Scientist: How does an antibody grip a site where helices mix greasy side chains with charged ones, beside a polar loop? Our target is a CopG family ribbon-helix-helix protein from Chloroflexota.

Target: MATIRIPGGPRGVLLAKLMTEHNRDSRWRQSGGGIEIEGPRLQLDRWMVEEAYWPGSSPNAVVVDRFMRHFVRADPKTVRLASPERIIVEEEPESEQPLLVRFPATLKARLATVAEALSMSQNELVVRAVEDLVSFAEEITRRPPIGE

Starting Fv: VH: DVQLQESGPSLVKPSQTLSLTCSVTGDSIANQQWSWIRKFPGNRLEYMGYVHDEEDIYYNPSLKSRISITRDTSKNQYYLDLNSVTTEDTATYYCANGFLEYWGQGTLVTVSA VL: DIVLTQSPATLSVTPGNSVSLSCRASQSVLIALHWYQQKSHESPRLLIKFASRLASGIPSRFSGSGSGTDFTLSINSVETEDFGMYFCQQDLSLPPTFGGGTKLEIK

Predicted complex (target, then binder):
Amino acid sequence: MATIRIPGGPRGVLLAKLMTEHNRDSRWRQSGGGIEIEGPRLQLDRWMVEEAYWPGSSPNAVVVDRFMRHFVRADPKTVRLASPERIIVEEEPESEQPLLVRFPATLKARLATVAEALSMSQNELVVRAVEDLVSFAEEITRRPPIGE
Amino acid sequence: DVQLQESGPSLVKPSQTLSLTCSVTGDSIANQQWSWIRKFPGNRLEYMGYVHDEEDIYYNPSLKSRISITRDTSKNQYYLDLNSVTTEDTATYYCANGFLEYWGQGTLVTVSA
Amino acid sequence: DIVLTQSPATLSVTPGNSVSLSCRASQSVLIALHWYQQKSHESPRLLIKFASRLASGIPSRFSGSGSGTDFTLSINSVETEDFGMYFCQQDLSLPPTFGGGTKLEIK
């Protein structure tokens, strides 16, 4: 989950509500005198800050920009975009690592046929099968021996 | 198209537990907030509480010792249990999402001897 | 708890005329005030969120204004389908609370 931190108080609560209403699967909580918003992807737009802190007015752009730069905190590793108009944070997907696998010719043909029948890529089908095998093997090898 | 549907008994006796189910279709209930609201005779609405997950549950203090809201993500359902009911608990009960944008149709529960 | 007081309790109007419905909060809710319509035998329908933002699928004849403690729902050129109950709701402070409602009826 990616996280954004903002100042506490009623206006911070309002900003958090605006954010969670516009960001699916997000939540917020009060923490350490501030507010923490978390979700798989969080987008904070300038208009949300303006609505929360300067409702019904047209604040100076420098004032709003200062708020965005100085009172909105996120882990730099999760920041996908940071501009005066918008901040986007997102949990990075796992990196993919290549692996060369050599299949017997008949098994490779069967893999291709099954993948097409299931409307899946051959890569996706192999990854799912290996995930299942690895999970099972980890369970067996971590299980304590009988009588321990 | 998120849709919510309340189900449960329409008649409950005083001192019993009122138990309702909200079935959600069109979206997963995981990682979202889900609420219960009731409407008394005379058009008074009361927010009862929400469940997000086992670590993020809210109950209205007016109901705190009597209310439980739980969920089952495998069935895509969440539940209301209201203990020790009286005739004052007669109301139409609604399930809704956390922003109160999607509502069930409501179910009238009468508490009567 | 934040008390929301709606007025008038009942408002009679001829279709085609415009109306305004009032909601007053016992303490500031900033713009965390929302408006709902409920017709007979139906569920509440979200009309306005955050005081002035029109909810999806709601006709533009509906509008909201206000902040802090005083809020207004306006309906420009009332249509026959608009008759029913209207509720305001705040969610800045827990518990979220609702107003007592305004009944909009045909004159």

Colleague: Every structure and outcome here is predicted, not measured. Binder residues carry HC or LC, numbered sequentially along the heavy or light chain; unprefixed residues are the target's. Each round builds on the parent sequence, the best design so far.

Scientist: HC Phe99 rests against Thr20 and Glu21. What happens to binding with HC phenylalanine 99 to methionine?

Colleague: It is predicted to get much weaker, with no reliable placement on the target. A flexible chain may replace the flat ring poorly. The parent sequence stands.

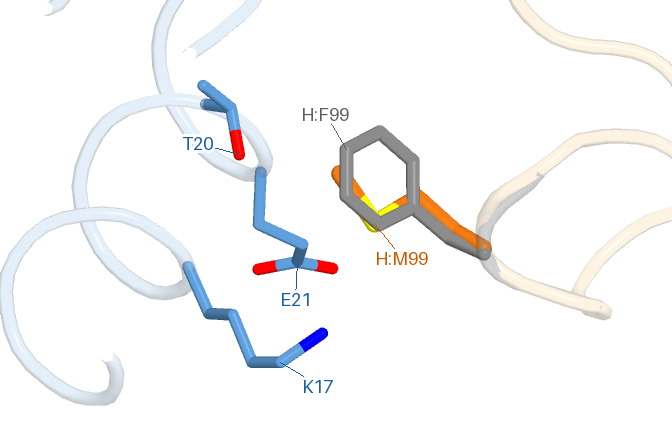
HC phenylalanine 99 (gray) to methionine (orange), overlaid on the parent pose, with target Lys17, Thr20 and Glu21 in blue. Throughout, dashed lines are the polar contacts of just the one model drawn; the text follows the consensus of the predictions, so the two can differ.

Scientist: Take HC aspartate 27 to tryptophan, HC phenylalanine 99 to serine and LC aspartate 91 to glutamine. The originals respectively pair with Arg24, touch Thr20 and Glu21, and make a backbone hydrogen bond with Lys17. Is complex formation favoured or disfavoured?

Colleague: Strongly disfavoured in the prediction, so we drop them. The pose is uncertain. Losing a ring and two acids near basic residues could all contribute.

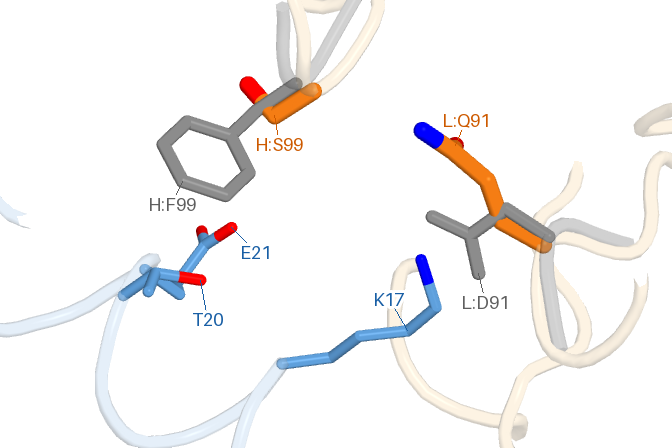
LC aspartate 91 to glutamine and HC phenylalanine 99 to serine, beside Lys17, Thr20 and Glu21.

Scientist: HC Asp53 pairs with Arg27, LC Phe50 covers Leu14, Lys17, Leu18 and Glu21, and LC Arg53 leans on Trp47. True or false: HC aspartate 53 to histidine, LC phenylalanine 50 to histidine and LC arginine 53 to proline would boost affinity.

Colleague: False; predicted affinity falls sharply, and we keep none. No dependable complex emerges. Histidine may be too polar for the leucines, or proline may distort the loop.

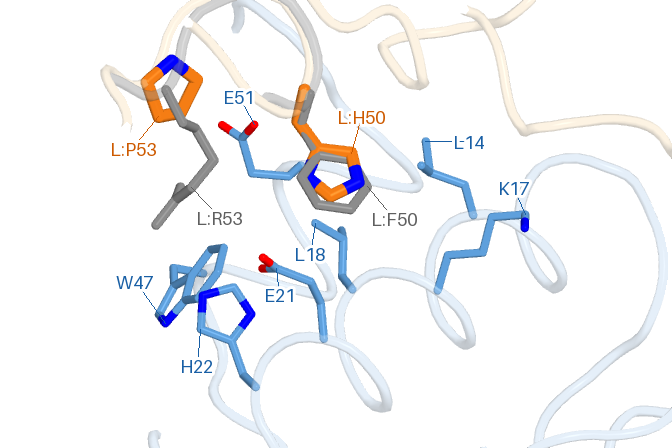
LC phenylalanine 50 to histidine and LC arginine 53 to proline, overlaid on the parent pose near Leu14, Leu18, Glu21 and Trp47.

Scientist: HC Glu101 has no steady partner. What happens with HC glutamate 101 to tyrosine?

Colleague: Predicted binding improves, and this becomes the parent sequence. The tyrosine lies against Glu21 and hydrogen bonds to it. Removing a negative charge near that acid probably helps too.

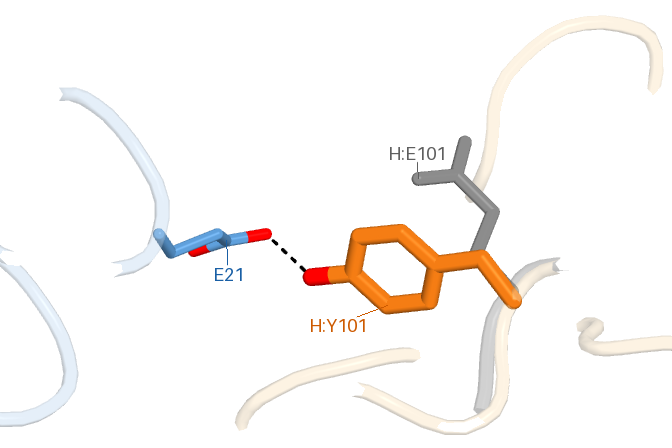
HC glutamate 101 to tyrosine, beside Glu21.

Scientist: Is the complex favoured by HC aspartate 53 to glutamate, HC aspartate 56 to histidine and LC phenylalanine 50 to leucine? Both aspartates pair with Arg27, while the ring covers the helix around Leu18.

Colleague: Heavily disfavoured, the prediction says, leaving no trustworthy pose, so the parent sequence stays. Either disturbed charge pairing or the missing ring could be responsible.

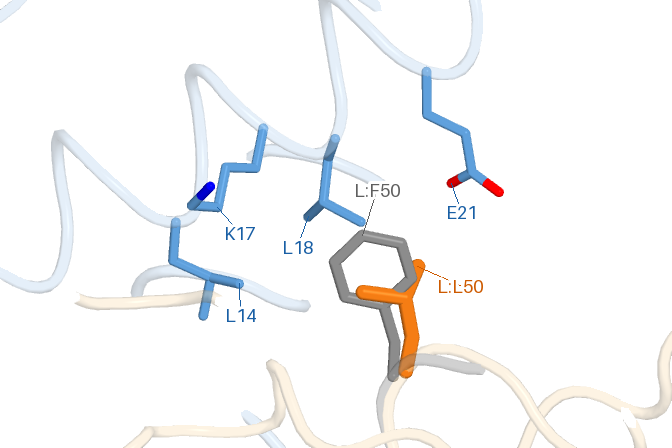
LC phenylalanine 50 to leucine, overlaid on the parent pose against Leu14, Lys17, Leu18 and Glu21.

Scientist: True or false: HC aspartate 27 to asparagine with LC phenylalanine 50 to methionine would raise affinity. These replace Arg24's partner and that same ring.

Colleague: False; computed affinity drops steeply, and both are discarded. The docking is unresolved. Asparagine lacks the charge and methionine the flat face, but their effects can't be separated.

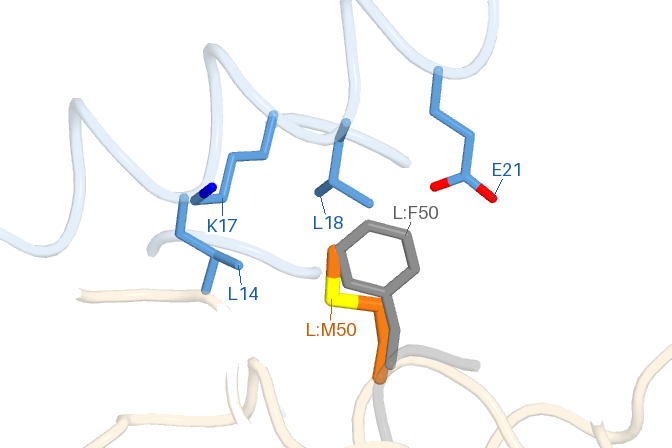
LC phenylalanine 50 to methionine, with Leu14, Lys17, Leu18 and Glu21.

Scientist: HC Asn31 touches Asp25, and LC Leu30 meets Pro10, Arg11 and Leu14. What happens with HC asparagine 31 to glutamate plus LC leucine 30 to tryptophan?

Colleague: Modelled binding gets far weaker, so neither stays. Without a settled pose, I can only suspect repulsion from Asp25 or crowding by tryptophan.

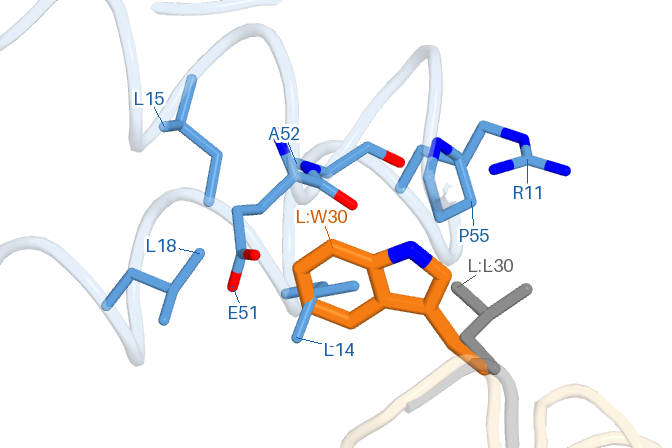
LC leucine 30 to tryptophan, overlaid on the parent pose near Arg11, Leu14 and Glu51.

Scientist: Consider HC tyrosine 101 to phenylalanine, LC phenylalanine 50 to leucine and LC leucine 92 to tyrosine. The old rings share Glu21, and LC Leu92 touches Pro10, Val13 and Leu14. Favoured or disfavoured?

Colleague: Strongly disfavoured by prediction; the parent sequence holds. No clear arrangement emerges. Leucine may underfill LC position 50, or tyrosine overfill LC position 92.

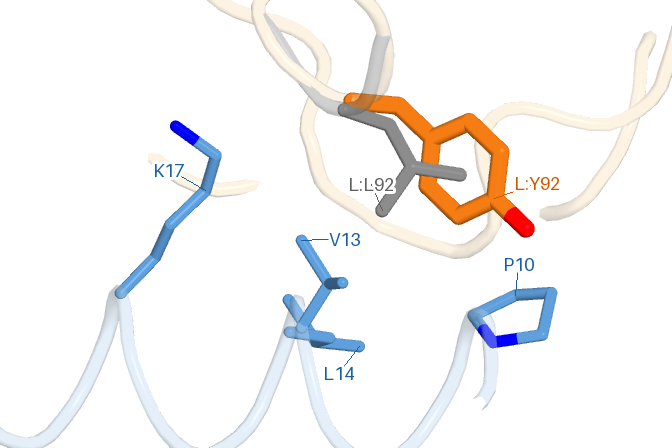
LC leucine 92 to tyrosine, overlaid on the parent pose near Pro10, Val13, Leu14 and Lys17.

Scientist: HC His52 lies against Arg27. True or false: HC histidine 52 to tryptophan would boost affinity.

Colleague: False; expected affinity stays about level, so it isn't adopted. Tryptophan reaches Asp25 and Ser26 as well as Arg27, but covering more polar loop apparently earns little.

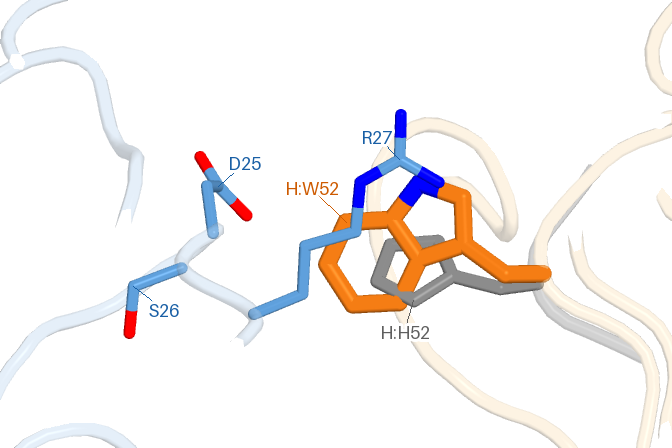
HC histidine 52 to tryptophan, beside Asp25, Ser26 and Arg27.

Scientist: What happens if HC histidine 52 to tryptophan, beside Arg27, joins HC glutamine 32 to arginine and LC proline 96 to lysine? The glutamine only grazes Arg24 and Asp25, and the proline has no lasting contact.

Colleague: Predicted binding improves, and all three enter the parent sequence. HC Arg32 forms a salt bridge with Asp25, and HC Trp52 covers Ser26 and Arg27. HC Phe99 gains Lys17, while LC Arg53 leaves Trp47. The new bridge may help, but HC Arg32 also nears Arg24 and LC Lys96 nears Lys17, all positive, so the contacts explain the gain only partly.

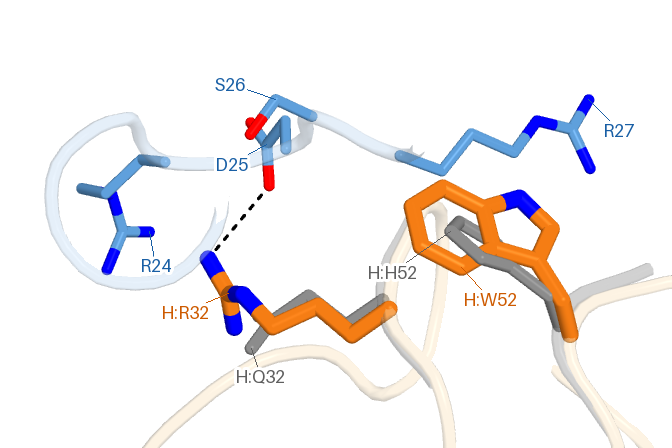
HC histidine 52 to tryptophan and HC glutamine 32 to arginine, with Arg24, Asp25, Ser26 and Arg27.

Scientist: Is the complex favoured by LC phenylalanine 50 to aspartate alone? The ring still covers Leu14, Lys17, Leu18 and Glu21.

Colleague: Greatly disfavoured in the model, with no credible pose, so the ring stays. A short acid probably suits neither the leucines nor Glu21, despite Lys17 nearby.

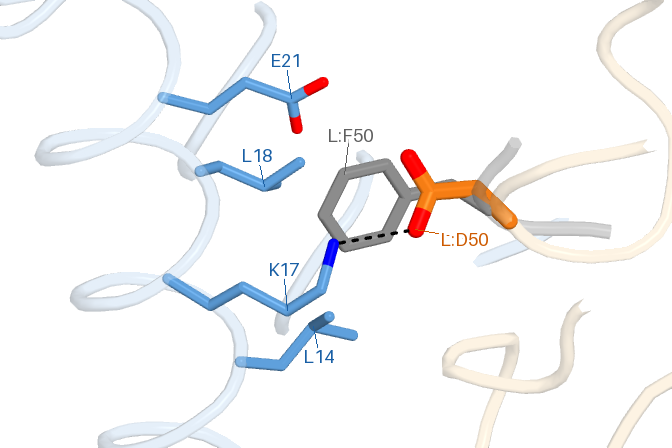
LC phenylalanine 50 to aspartate, facing Leu14, Lys17, Leu18 and Glu21.

Scientist: LC Arg53 now pairs with Glu21 and hydrogen bonds to His22. True or false: LC arginine 53 to glycine would raise affinity.

Colleague: False; predicted affinity plunges, and we keep arginine. Glycine makes no steady contact, presumably because it has no side chain to reach with.

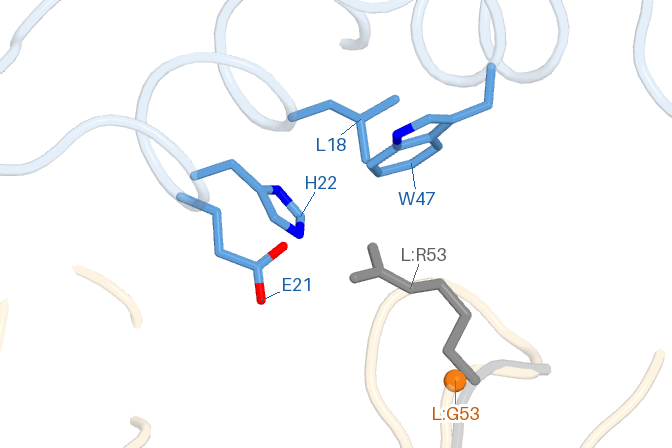
LC arginine 53 to glycine, near Leu18, Glu21, His22 and Trp47.

Scientist: What happens with HC aspartate 27 to glutamine and LC isoleucine 31 to tryptophan? The aspartate pairs with Arg24; the isoleucine touches Leu14 and Glu51.

Colleague: Computed binding gets much weaker, so both are dropped. The placement is unreliable; lost charge or excess bulk might explain it.

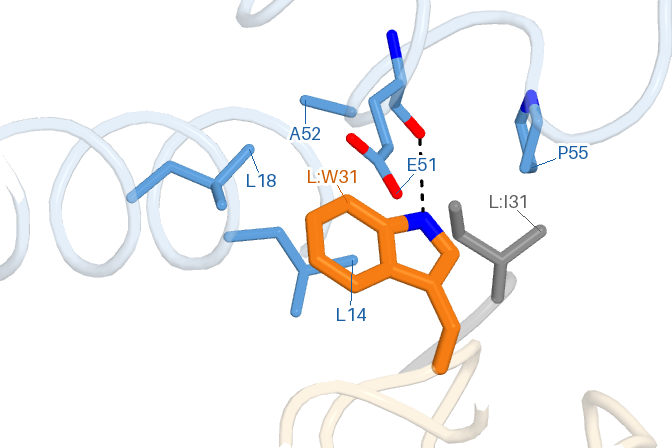
LC isoleucine 31 to tryptophan, near Leu14, Leu18, Glu51 and Pro55.

Scientist: HC Tyr101 hydrogen bonds to Glu21, which LC Phe50 also touches. Is the complex favoured by HC tyrosine 101 to phenylalanine with LC phenylalanine 50 to tryptophan?

Colleague: Favoured, by prediction, and both are kept. HC Phe101 still touches Glu21, while LC Trp50 retains the helix contacts and now supplies a hydrogen bond to that acid. LC Arg53 trades its Glu21 bridge for Trp47, and LC Asp91 loses its packing against Lys17. Tryptophan plausibly combines coverage with a donor, though neither mutation is tested alone.

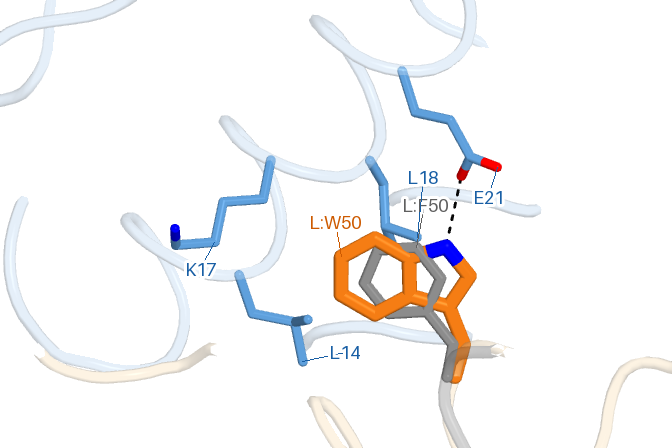
LC phenylalanine 50 to tryptophan, against Leu14, Lys17, Leu18 and Glu21.

Scientist: Which design is best overall?

Colleague: That one, predicted to bind far better than the start, with a confidently modelled interface. It carries HC Arg32, HC Trp52, HC Phe101, LC Trp50 and LC Lys96.

Final Fv: VH: DVQLQESGPSLVKPSQTLSLTCSVTGDSIANRQWSWIRKFPGNRLEYMGYVWDEEDIYYNPSLKSRISITRDTSKNQYYLDLNSVTTEDTATYYCANGFLFYWGQGTLVTVSA VL: DIVLTQSPATLSVTPGNSVSLSCRASQSVLIALHWYQQKSHESPRLLIKWASRLASGIPSRFSGSGSGTDFTLSINSVETEDFGMYFCQQDLSLPKTFGGGTKLEIK

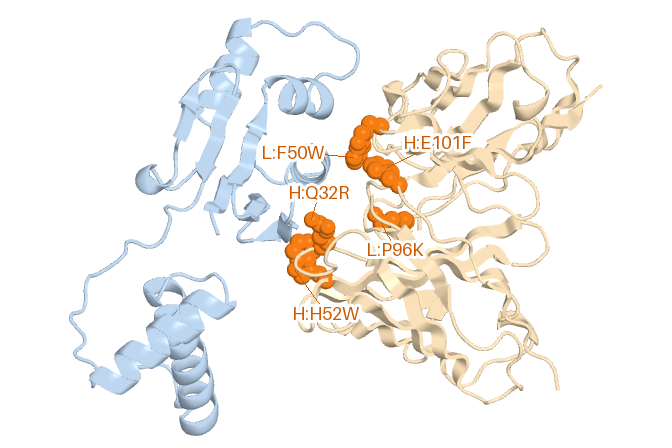
The final complex, target pale blue and binder pale orange, with side chains changed from the start as orange spheres.

Scientist: So what does this target want?

Colleague: The predictions favour aromatic rings at LC 50, HC 99 and HC 101 around Glu21 and its helix, with arginine at LC 53. Aliphatic residues at LC 30, 31 and 92 cover the Val13 and Leu14 patch. Aspartates meet the bases, HC 27 at Arg24, HC 53 and 56 at Arg27, and LC 91 at Lys17, while HC Arg32 meets Asp25. Avoid giving up the rings at HC 99 and LC 50, or the side chain at LC 53. Neutralising those acids or enlarging the aliphatic residues also looks risky, though that evidence comes only from combined mutations.